Mutating a nanobody against a putative phage head-tail adaptor

The target is a putative phage head-tail adaptor from Lactobacillaceae.

Target sequence: MQIAVQRLCKVVSFGTVDSVENDNTGDYYTKFVAQFSKHYADYQRTQTQNYQVNGTDLANTIIIVIRSTDKVDKALKAQFKNSEDVYDIVDISKGTTGKPIDYDLVTLKLQKGV

Starting nanobody, numbered sequentially along the chain: QVQLVESGGGSVQAGGSLRLSCAASGNTFIIETMGWFRQAPGKEREGVAALDTDDGSTYYADSVKGRFTVSLDNAKNTVYLQMNSLKPEDTALYYCAASEGISPNLELFRRYVDYWGQGTQVTVSA

Folding the sequences together gives this model.
């Protein structure tokens, strides 16, 4: 799998979520705490791939492309610019070509407050 | 997997200029931020300047803004720090740093640096 370099123009943040107590109510809420960001591009599944994930654990997930790194792992969460939505990292497909330029595919699932 | 080698340090009188260089080698494609830190005796290492290697965005500490310029020569995989109007307070060991991620500020950059250089001494006499 190869992707055009010019398509990595978007930015996503990776970080953790903290449980924070609301001093007024004593209730807890989550807060995303960014550690670093990466340039990324969207990866579009084929129509056949979309059919194959329907009804599985990968339903309603998205895939992004980033430069290969060991910095991103499944313990981190992701958040896109201009959004409060937090995504779980459910899969990382590492570039394995052995070439000097490699990309990772990161599969994200929306972490609903629901 | 990435090595950083600094050069260009030395002694200069206040008001003078120096240019530091940092050559990167190895798997440099994975680097998304490069920059400079400094540490004076008895103080914590602090961020000086940083650059996003993809879009060229730059960030500076308030104490050096307007006097220092960070730049990148992509062909040589070399980042520079042009230091003008030097003050005795700029005396420190200067470190090149690189990260595989983008940081929104120098404090987060410091926390998530992946590769450090050995450092080069800058001494500014009154």
């Amino acid at each position: 799998m190869q992707i055009a370099v010019q398509r990595l123009c978007k930015v996503v943040s990776f970080g953790t979520v903290d449980s924070v107590e609301n001093d007024n109510t004593g209730d807890y809420y989550t807060k995303f705490v960014a550690q670093f960001s990466k340039h990324y591009a969207d990866y579009q599944r084929t129509q056949t791939q979309n059919y194959q994930v329907n009804g599985t654990d990968l339903a309603n997930t998205i895939i992004i492309v980033i430069r290969s790194t060991d910095k991103v792992d499944k313990a981190l969460k992701a958040q896109f610019k201009n959004s409060e939505d937090v995504y779980d990292i459910v899969d990382i497909s590492k570039g394995t070509t052995g070439k000097p330029i490699d990309y990772d595919l990161v599969t994200l699932k929306l972490q609903k407050g629901v | 997997q990435v090595q950083l080698v600094e050069s260009g340090g030395g002694s200069v009188q206040a008001g003078g200029s120096l240019r530091l260089s940092c050559a990167a080698s190895g798997n440099t494609f994975i680097i998304e931020t490069m920059g400079w830190f400094r540490q004076a005796p008895g103080k914590e290492r602090e961020g000086v300047a940083a650059l996003d290697t993809d879009d060229g965005s730059t960030y500076y500490a308030d104490s050096v803004k307007g006097r220092f310029t960070v730049s990148l020569d992509n062909a040589k995989n070399t980042v520079y720090l042009q230091m003008n109007s030097l003050k005795p307070e700029d005396t420190a060991l200067y470190y090149c740093a690189a990260s595989e991620g983008i940081s929104p500020n120098l404090e987060l950059f410091r926390r998530y640096v992946d590769y450090w250089g050995q450092g080069t001494q800058v001494t500014v006499s009154a």

All structures and binding outcomes described here are computed predictions, and none has been measured.

The first variant puts leucine in place of Asp54, in the nanobody's second binding loop, CDR2. The aspartate lies against target His39 and forms a salt bridge with target Arg67. Predicted affinity for the target improves after this mutation. Leu54 gives up the salt bridge, keeps His39 and reaches target Val5 and Leu8, while binder Phe29 also picks up Val5. Covering these nonpolar side chains is probably worth more than the lost charge pair. This variant becomes the baseline, the design on which further mutations are made and against which they are judged.

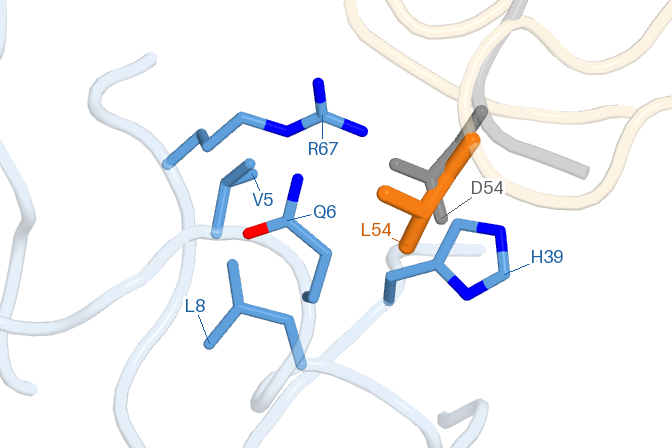
Leucine (orange) in place of binder Asp54 (gray), with target Val5, Gln6, Leu8, His39 and Arg67 in blue. Each close-up shows one of several predicted models, with close polar atoms joined by dashes; the text counts only contacts that most of the models share.

The next variant has threonine in place of Asp52, a CDR2 residue that rests against target His39 and hydrogen bonds to it. In this mutant, predicted binding is greatly diminished. No reliable bound structure emerges, so the new contacts are unknown. A branched, neutral threonine may be unable to reproduce the carboxylate's hydrogen bond to the histidine. Asp52 stays.

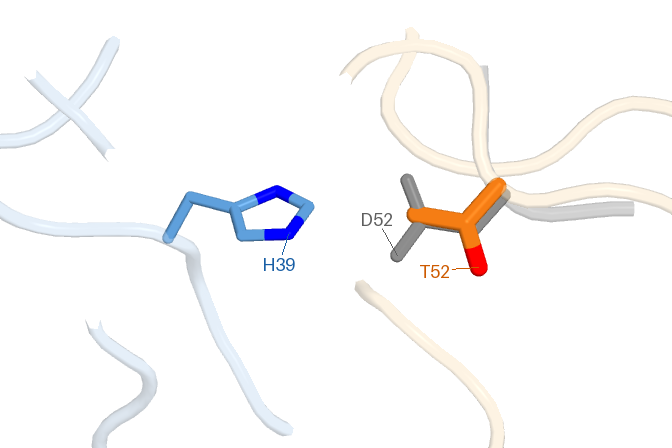
Threonine in place of binder Asp52, with target His39.

In CDR3, tyrosine is tried in place of Glu100. On the target, the glutamate hydrogen bonds to Thr69, leans on Lys71 and makes a backbone hydrogen bond with Lys38. Given this mutation, binding is expected to be far weaker. The variant cannot be placed on the target with confidence. A bulky, uncharged ring plausibly suits this polar site between lysines much less well than an acid does, and the mutation is dropped.

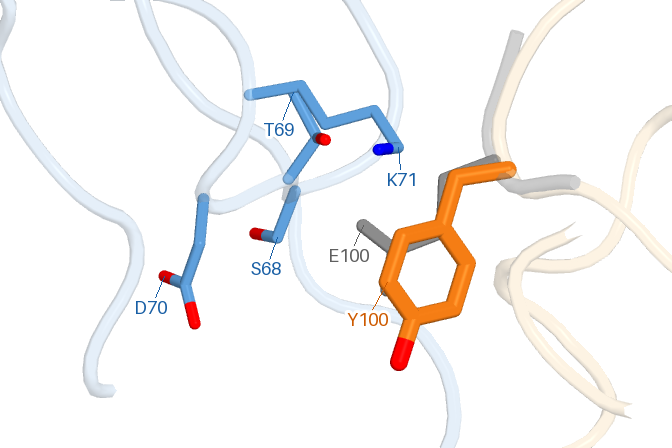
Tyrosine in place of binder Glu100, with target Ser68, Thr69, Asp70 and Lys71.

Threonine in place of Ile31 alters a CDR1 residue that only grazes target Arg67. Relative to the baseline, the mutation is predicted to be about neutral for binding. Thr31 makes the same marginal contact, which suggests that a compact side chain here can be either polar or nonpolar. The baseline keeps Ile31.

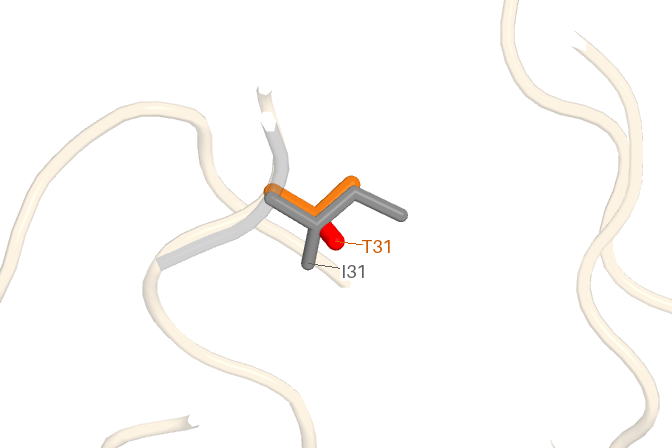
Threonine in place of binder Ile31, with no target residue near enough to show.

Glutamate in place of Asp114 lengthens a CDR3 side chain that touches target Lys71 and forms a salt bridge with it. Relative to the baseline, this greatly weakens the modelled association. Glu114 retains both the packing and the salt bridge, so the contacts do not explain the loss. The extra methylene may be awkward for the base of the loop to accommodate. Asp114 is retained.

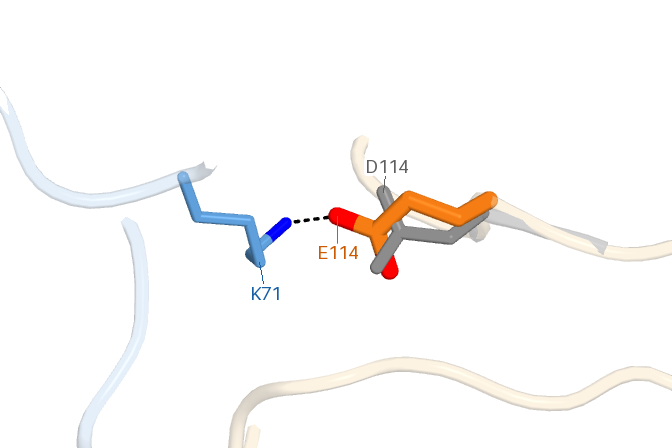
Glutamate in place of binder Asp114, with target Lys71.

Another variant carries leucine in place of Asn27, a CDR1 residue that brushes target Pro100. The predicted interaction with the target suffers. Leu27 finds no lasting contact, and nearby binder Phe29 loses its packing against target Val5, Arg67 and Tyr103. A hydrophobic residue at this peripheral position may change how CDR1 sits. The mutation is not carried forward.

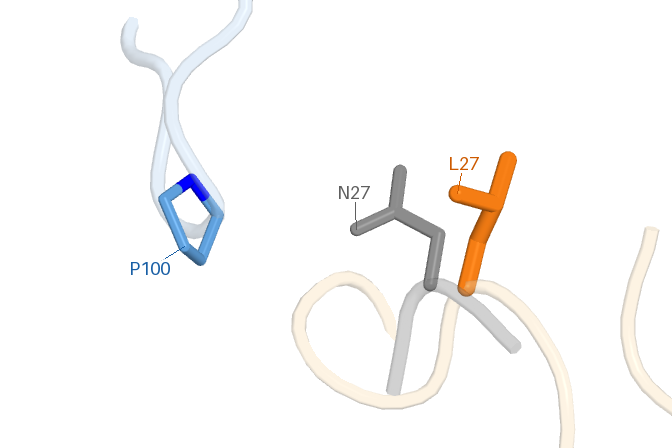
Leucine in place of binder Asn27, with target Pro100.

Aspartate in place of Glu100 shortens the CDR3 acid that contacts target Lys38, Thr69 and Lys71. Computed affinity after this mutation is improved. Asp100 keeps the hydrogen bonds to Lys38 and Thr69, settles against Thr69 and now forms a salt bridge with Lys71. That lysine loses its backbone hydrogen bond with binder Tyr112 and its packing with binder Asp114. The shorter side chain seems to position its charge well enough to outweigh those losses. Asp100 joins Leu54 in the baseline.

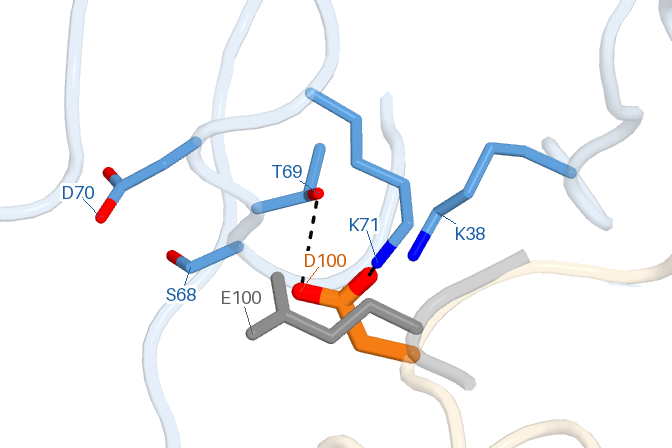
Aspartate in place of binder Glu100, with target Lys38, Ser68, Thr69, Asp70 and Lys71.

Arginine is next put in place of Tyr112 in CDR3. The tyrosine hydrogen bonds to target Gln35 and lies against both Gln35 and Lys71. The mutant's predicted binding is sharply diminished. Arg112 touches target Phe36 and Lys71 but leaves Gln35, and it brings a positive charge close to the lysine. Repulsion and the lost glutamine contacts probably both contribute. Tyr112 stays.

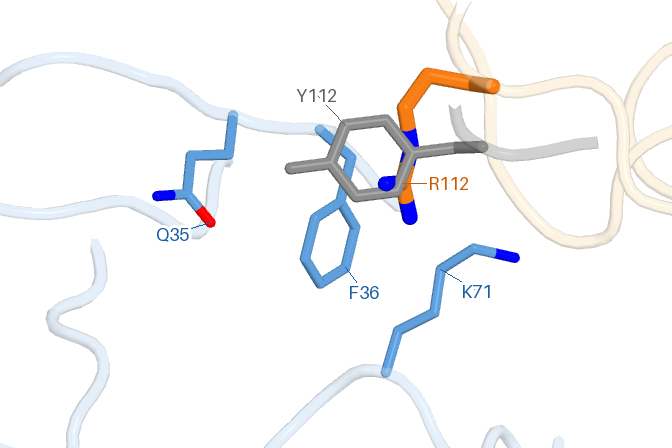
Arginine in place of binder Tyr112, with target Gln35, Phe36 and Lys71.

Leucine in place of Phe29 changes a CDR1 residue that nestles among target Val5, Arg67, Ile101 and Tyr103 and makes a backbone hydrogen bond with Arg67. Given this change, the model expects essentially unaltered binding. Leu29 keeps only the hydrogen bond and the Ile101 contact, but binder Ile30 now meets Ile101 too. The neighbor may make up for some of the ring's lost packing. The baseline keeps Phe29.

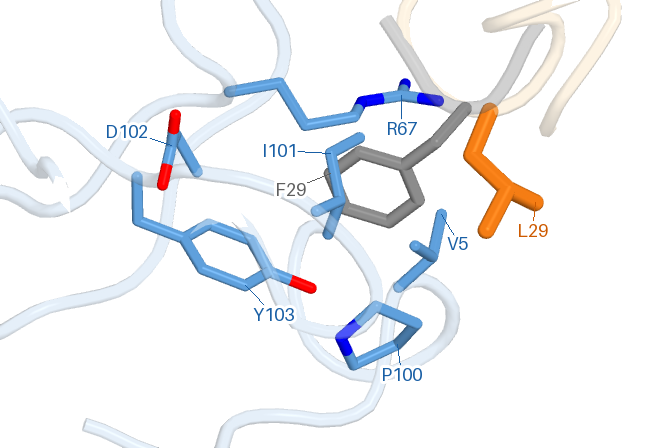
Leucine in place of binder Phe29, with target Val5, Arg67, Pro100, Ile101, Asp102 and Tyr103.

Proline in place of Tyr112 returns to the CDR3 residue that contacts target Gln35 and Lys71. The mutation is predicted to be highly detrimental to binding. Pro112 has no persistent partner, and the interface shifts. Binder Leu54, Asp55 and Pro104 gain contacts with target Arg67, His39 and Ala34, respectively, while binder Phe29 leaves target Val5 and binder Glu32 loses its packing and salt bridge with Arg67. Removing the tyrosine's contacts and constraining the backbone may together unseat the nanobody. The variant is set aside.

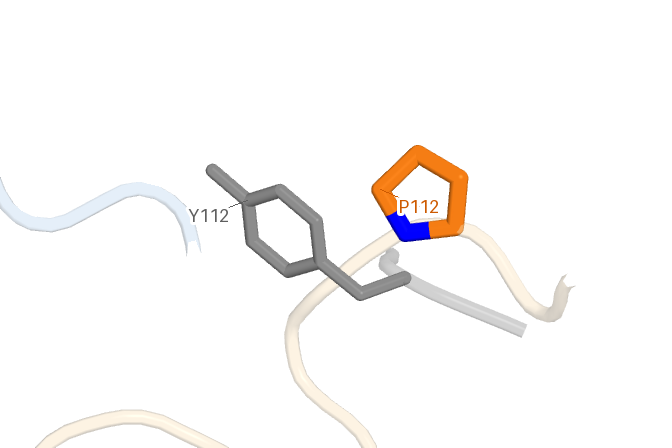
Proline in place of binder Tyr112, with the old binder laid onto the new pose and no target residue near enough to show.

Tyrosine in place of Ile31 puts a ring at the CDR1 position that skims target Arg67. Compared with the baseline, it weakens the predicted association severely. Tyr31 still hardly reaches Arg67, but binder Phe29 loses its packing with target Val5, Arg67 and Tyr103. Binder Ser99 and Tyr112 gain hydrogen bonds to target Lys71, apparently without compensating. The ring probably displaces its own loop, and Ile31 remains.

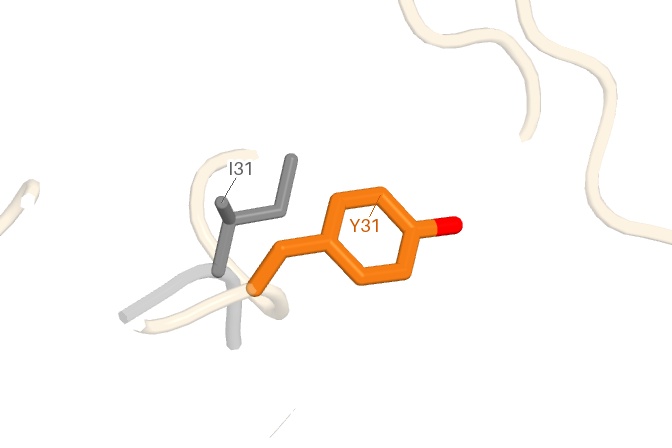
Tyrosine in place of binder Ile31, with no target residue near enough to show.

Valine is then tried in place of Asn27, the CDR1 residue in light contact with target Pro100. The modelled interaction between the target and this variant suffers. Val27 makes no stable contact and nothing else changes noticeably, so the contacts offer little explanation. Together with the leucine result, this suggests that the loop prefers a polar residue here. Asn27 is kept.

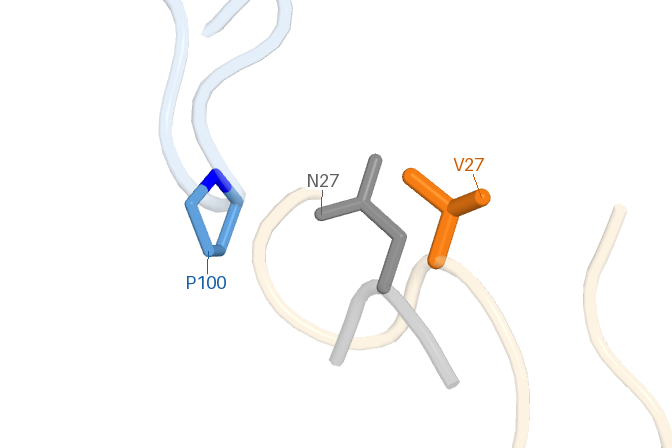
Valine in place of binder Asn27, with target Pro100.

Asparagine in place of Ser99 enlarges a CDR3 residue that only just reaches target Lys71. Predicted affinity after the mutation is greatly reduced. There is no trustworthy bound structure to inspect, and the serine's slight contact cannot account for so large an effect. A small side chain may be needed to let the adjacent binder Asp100 sit properly. Ser99 stays.

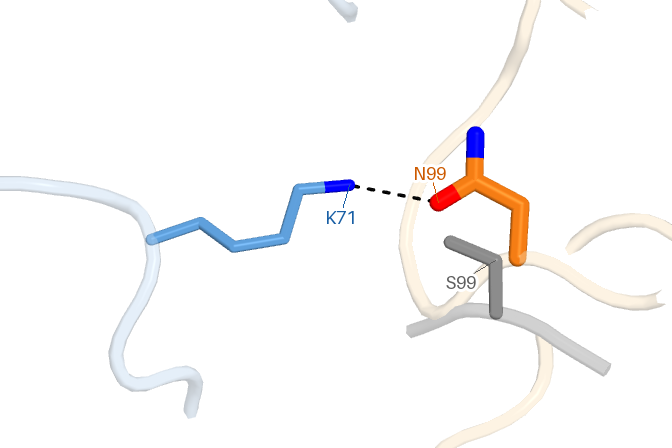
Asparagine in place of binder Ser99, with target Lys71.

Further along CDR3, proline goes in place of Ser103, which lightly touches target Gln35. In this mutant, computed binding is enhanced. Pro103 merely grazes target Gln35 and Phe36, while binder Asp55 gains a contact with target His39 and binder Leu54 loses target Val5. These small shifts do not clearly explain the gain. Proline restricts the backbone and may hold the loop in a shape suited to binding. The baseline now carries Leu54, Asp100 and Pro103.

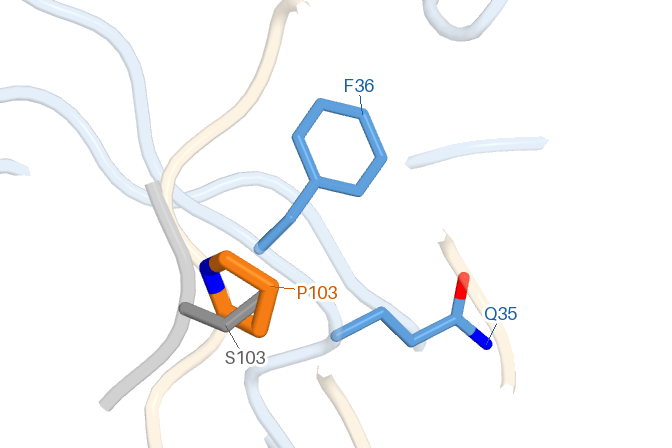
Proline in place of binder Ser103, with target Gln35 and Phe36.

Isoleucine in place of Leu54 moves the branch point of the CDR2 side chain that now rests on target Leu8 and His39. With this mutation, binding is expected to stay about the same. Ile54 keeps His39 and exchanges Leu8 for target Arg67. The site appears to accept either shape of aliphatic side chain, and Leu54 remains in the baseline.

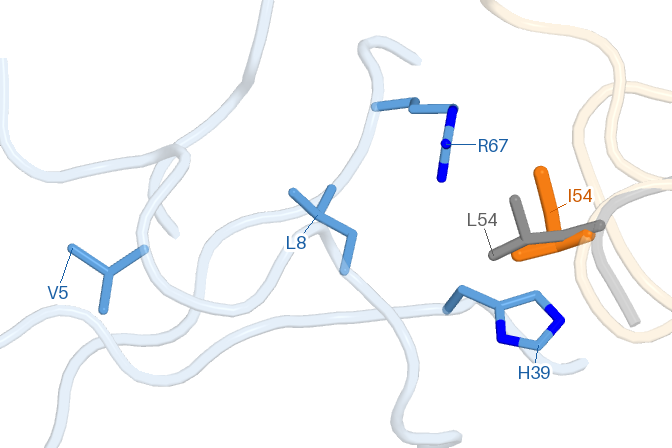
Isoleucine in place of binder Leu54, with target Val5, Leu8, His39 and Arg67.

Valine in place of Ile102 trims a CDR3 residue that lies along target Ser37, Lys38 and His39, its backbone hydrogen bonded to that of Ser37. The mutation is predicted to be roughly neutral for binding. Val102 keeps the bond and the packing at Ser37 but no longer reaches Lys38 or His39, and binder Leu54 gains target Arg67. The backbone pairing may matter more than the side chain's full reach. Ile102 is retained.

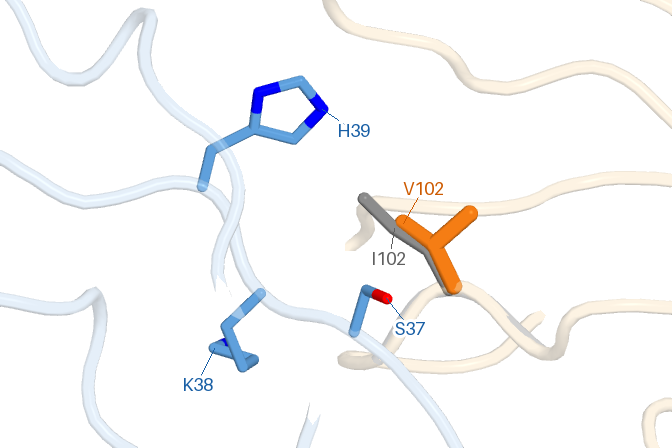
Valine in place of binder Ile102, with target Ser37, Lys38 and His39.

Aspartate in place of Glu32 shortens an acid in CDR1. The glutamate lies against target Lys38 and Arg67, forms salt bridges with both, and hydrogen bonds to the backbone of target His39. Relative to the baseline, the mutation greatly weakens the computed association. Asp32 keeps the salt bridges but loses the packing and the hydrogen bond. Binder Asp100 also rearranges, moving its salt bridge from target Lys71 to Lys38 and its backbone hydrogen bond the opposite way. Charge alone seems insufficient without glutamate's reach, and Glu32 stays.

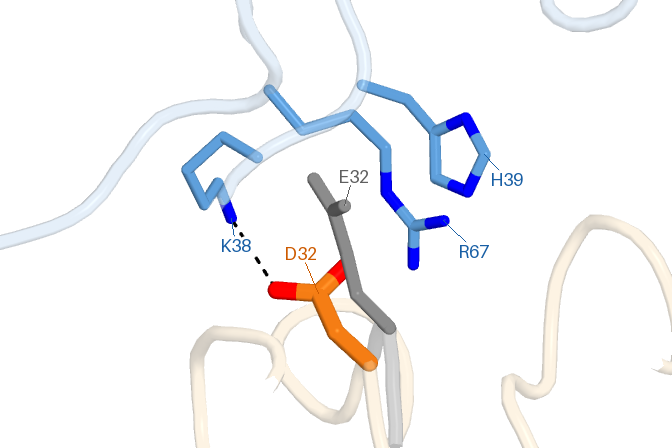
Aspartate in place of binder Glu32, with target Lys38, His39 and Arg67.

Serine in place of Asn27 revisits the CDR1 position at the edge of target Pro100. The predicted interaction is essentially unaffected. Like leucine and valine, serine holds no regular contact with the target, so losing Pro100 is unlikely to be what penalized those variants. Polarity is the more plausible requirement. The baseline keeps Asn27.

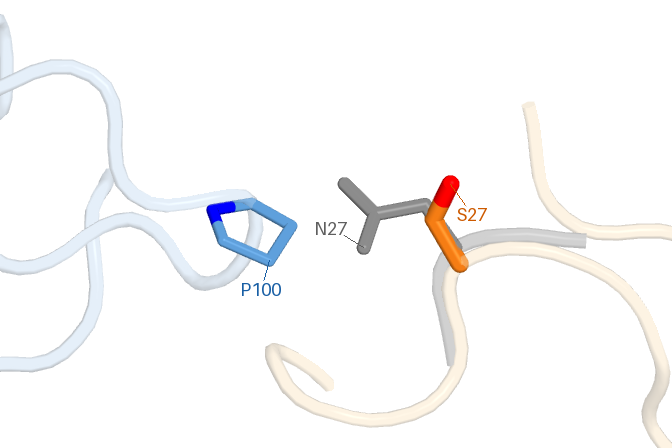
Serine in place of binder Asn27, with target Pro100.

Leucine in place of Pro103 changes the CDR3 residue that brushes target Gln35 and Phe36. Modelled affinity after this mutation is much reduced. Leu103 sits against Phe36, and binder Leu54 and Ile102 gain contacts with target Arg67 and Val11, respectively. Added contacts do not explain a loss, which fits the idea that proline contributes through the shape of the loop. Pro103 is kept.

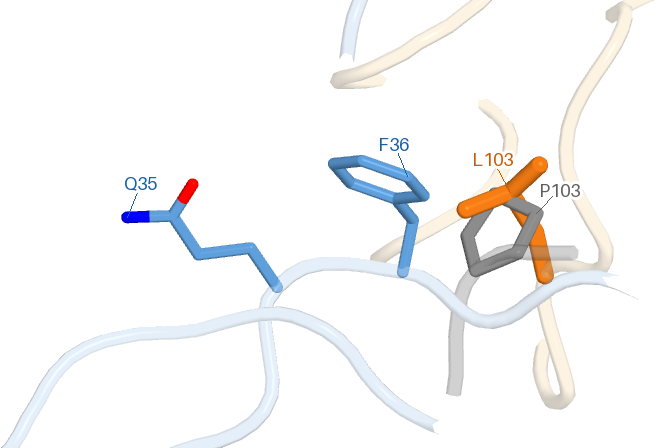
Leucine in place of binder Pro103, with target Gln35 and Phe36.

The best design overall has leucine in place of Asp54, aspartate in place of Glu100 and proline in place of Ser103. It is predicted to bind far better than the starting nanobody, with moderate confidence in the modelled interface.

Final sequence: QVQLVESGGGSVQAGGSLRLSCAASGNTFIIETMGWFRQAPGKEREGVAALDTLDGSTYYADSVKGRFTVSLDNAKNTVYLQMNSLKPEDTALYYCAASDGIPPNLELFRRYVDYWGQGTQVTVSA

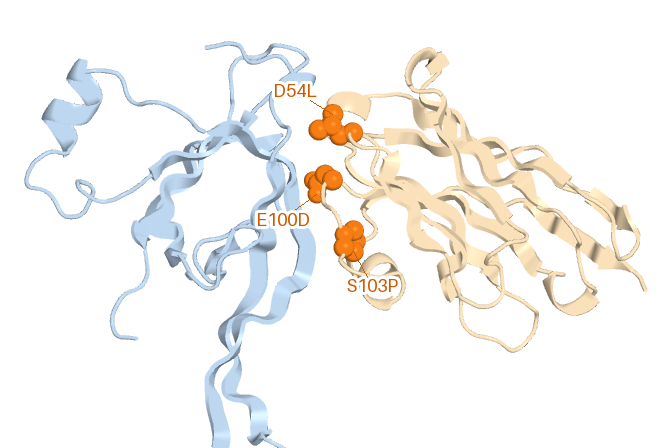
The final complex, with the target pale blue, the binder pale orange, and binder Leu54, Asp100 and Pro103 as orange spheres.

Against this target, the predictions favor a binder that meets the basic residues with acids of particular lengths. Binder position 32 does best with glutamate, which spans target Lys38 and Arg67 and reaches the backbone of His39. Positions 100 and 114 do best with aspartate, each paired with target Lys71, and binder Asp52 supplies a hydrogen bond to His39. Exchanging aspartate and glutamate changes predicted binding wherever it is tried.

Around these acids, the predictions favor nonpolar packing: leucine or isoleucine at binder position 54 beside target His39, phenylalanine or leucine at 29 against target Ile101, and isoleucine or valine at 102, where the backbone pairs with target Ser37. Tyrosine is preferred at 112 for its contacts with target Gln35, Phe36 and Lys71. Binder positions that scarcely touch the target matter too, probably through loop shape, with proline favored at 103, serine at 99, a compact residue at 31 and a small polar one at 27.

The changes to avoid in the binder, according to the predictions, are neutral replacements for the acids at 52 and 100, a positive charge or proline at 112, hydrophobic side chains at 27, and added bulk at 31, 99 or 103.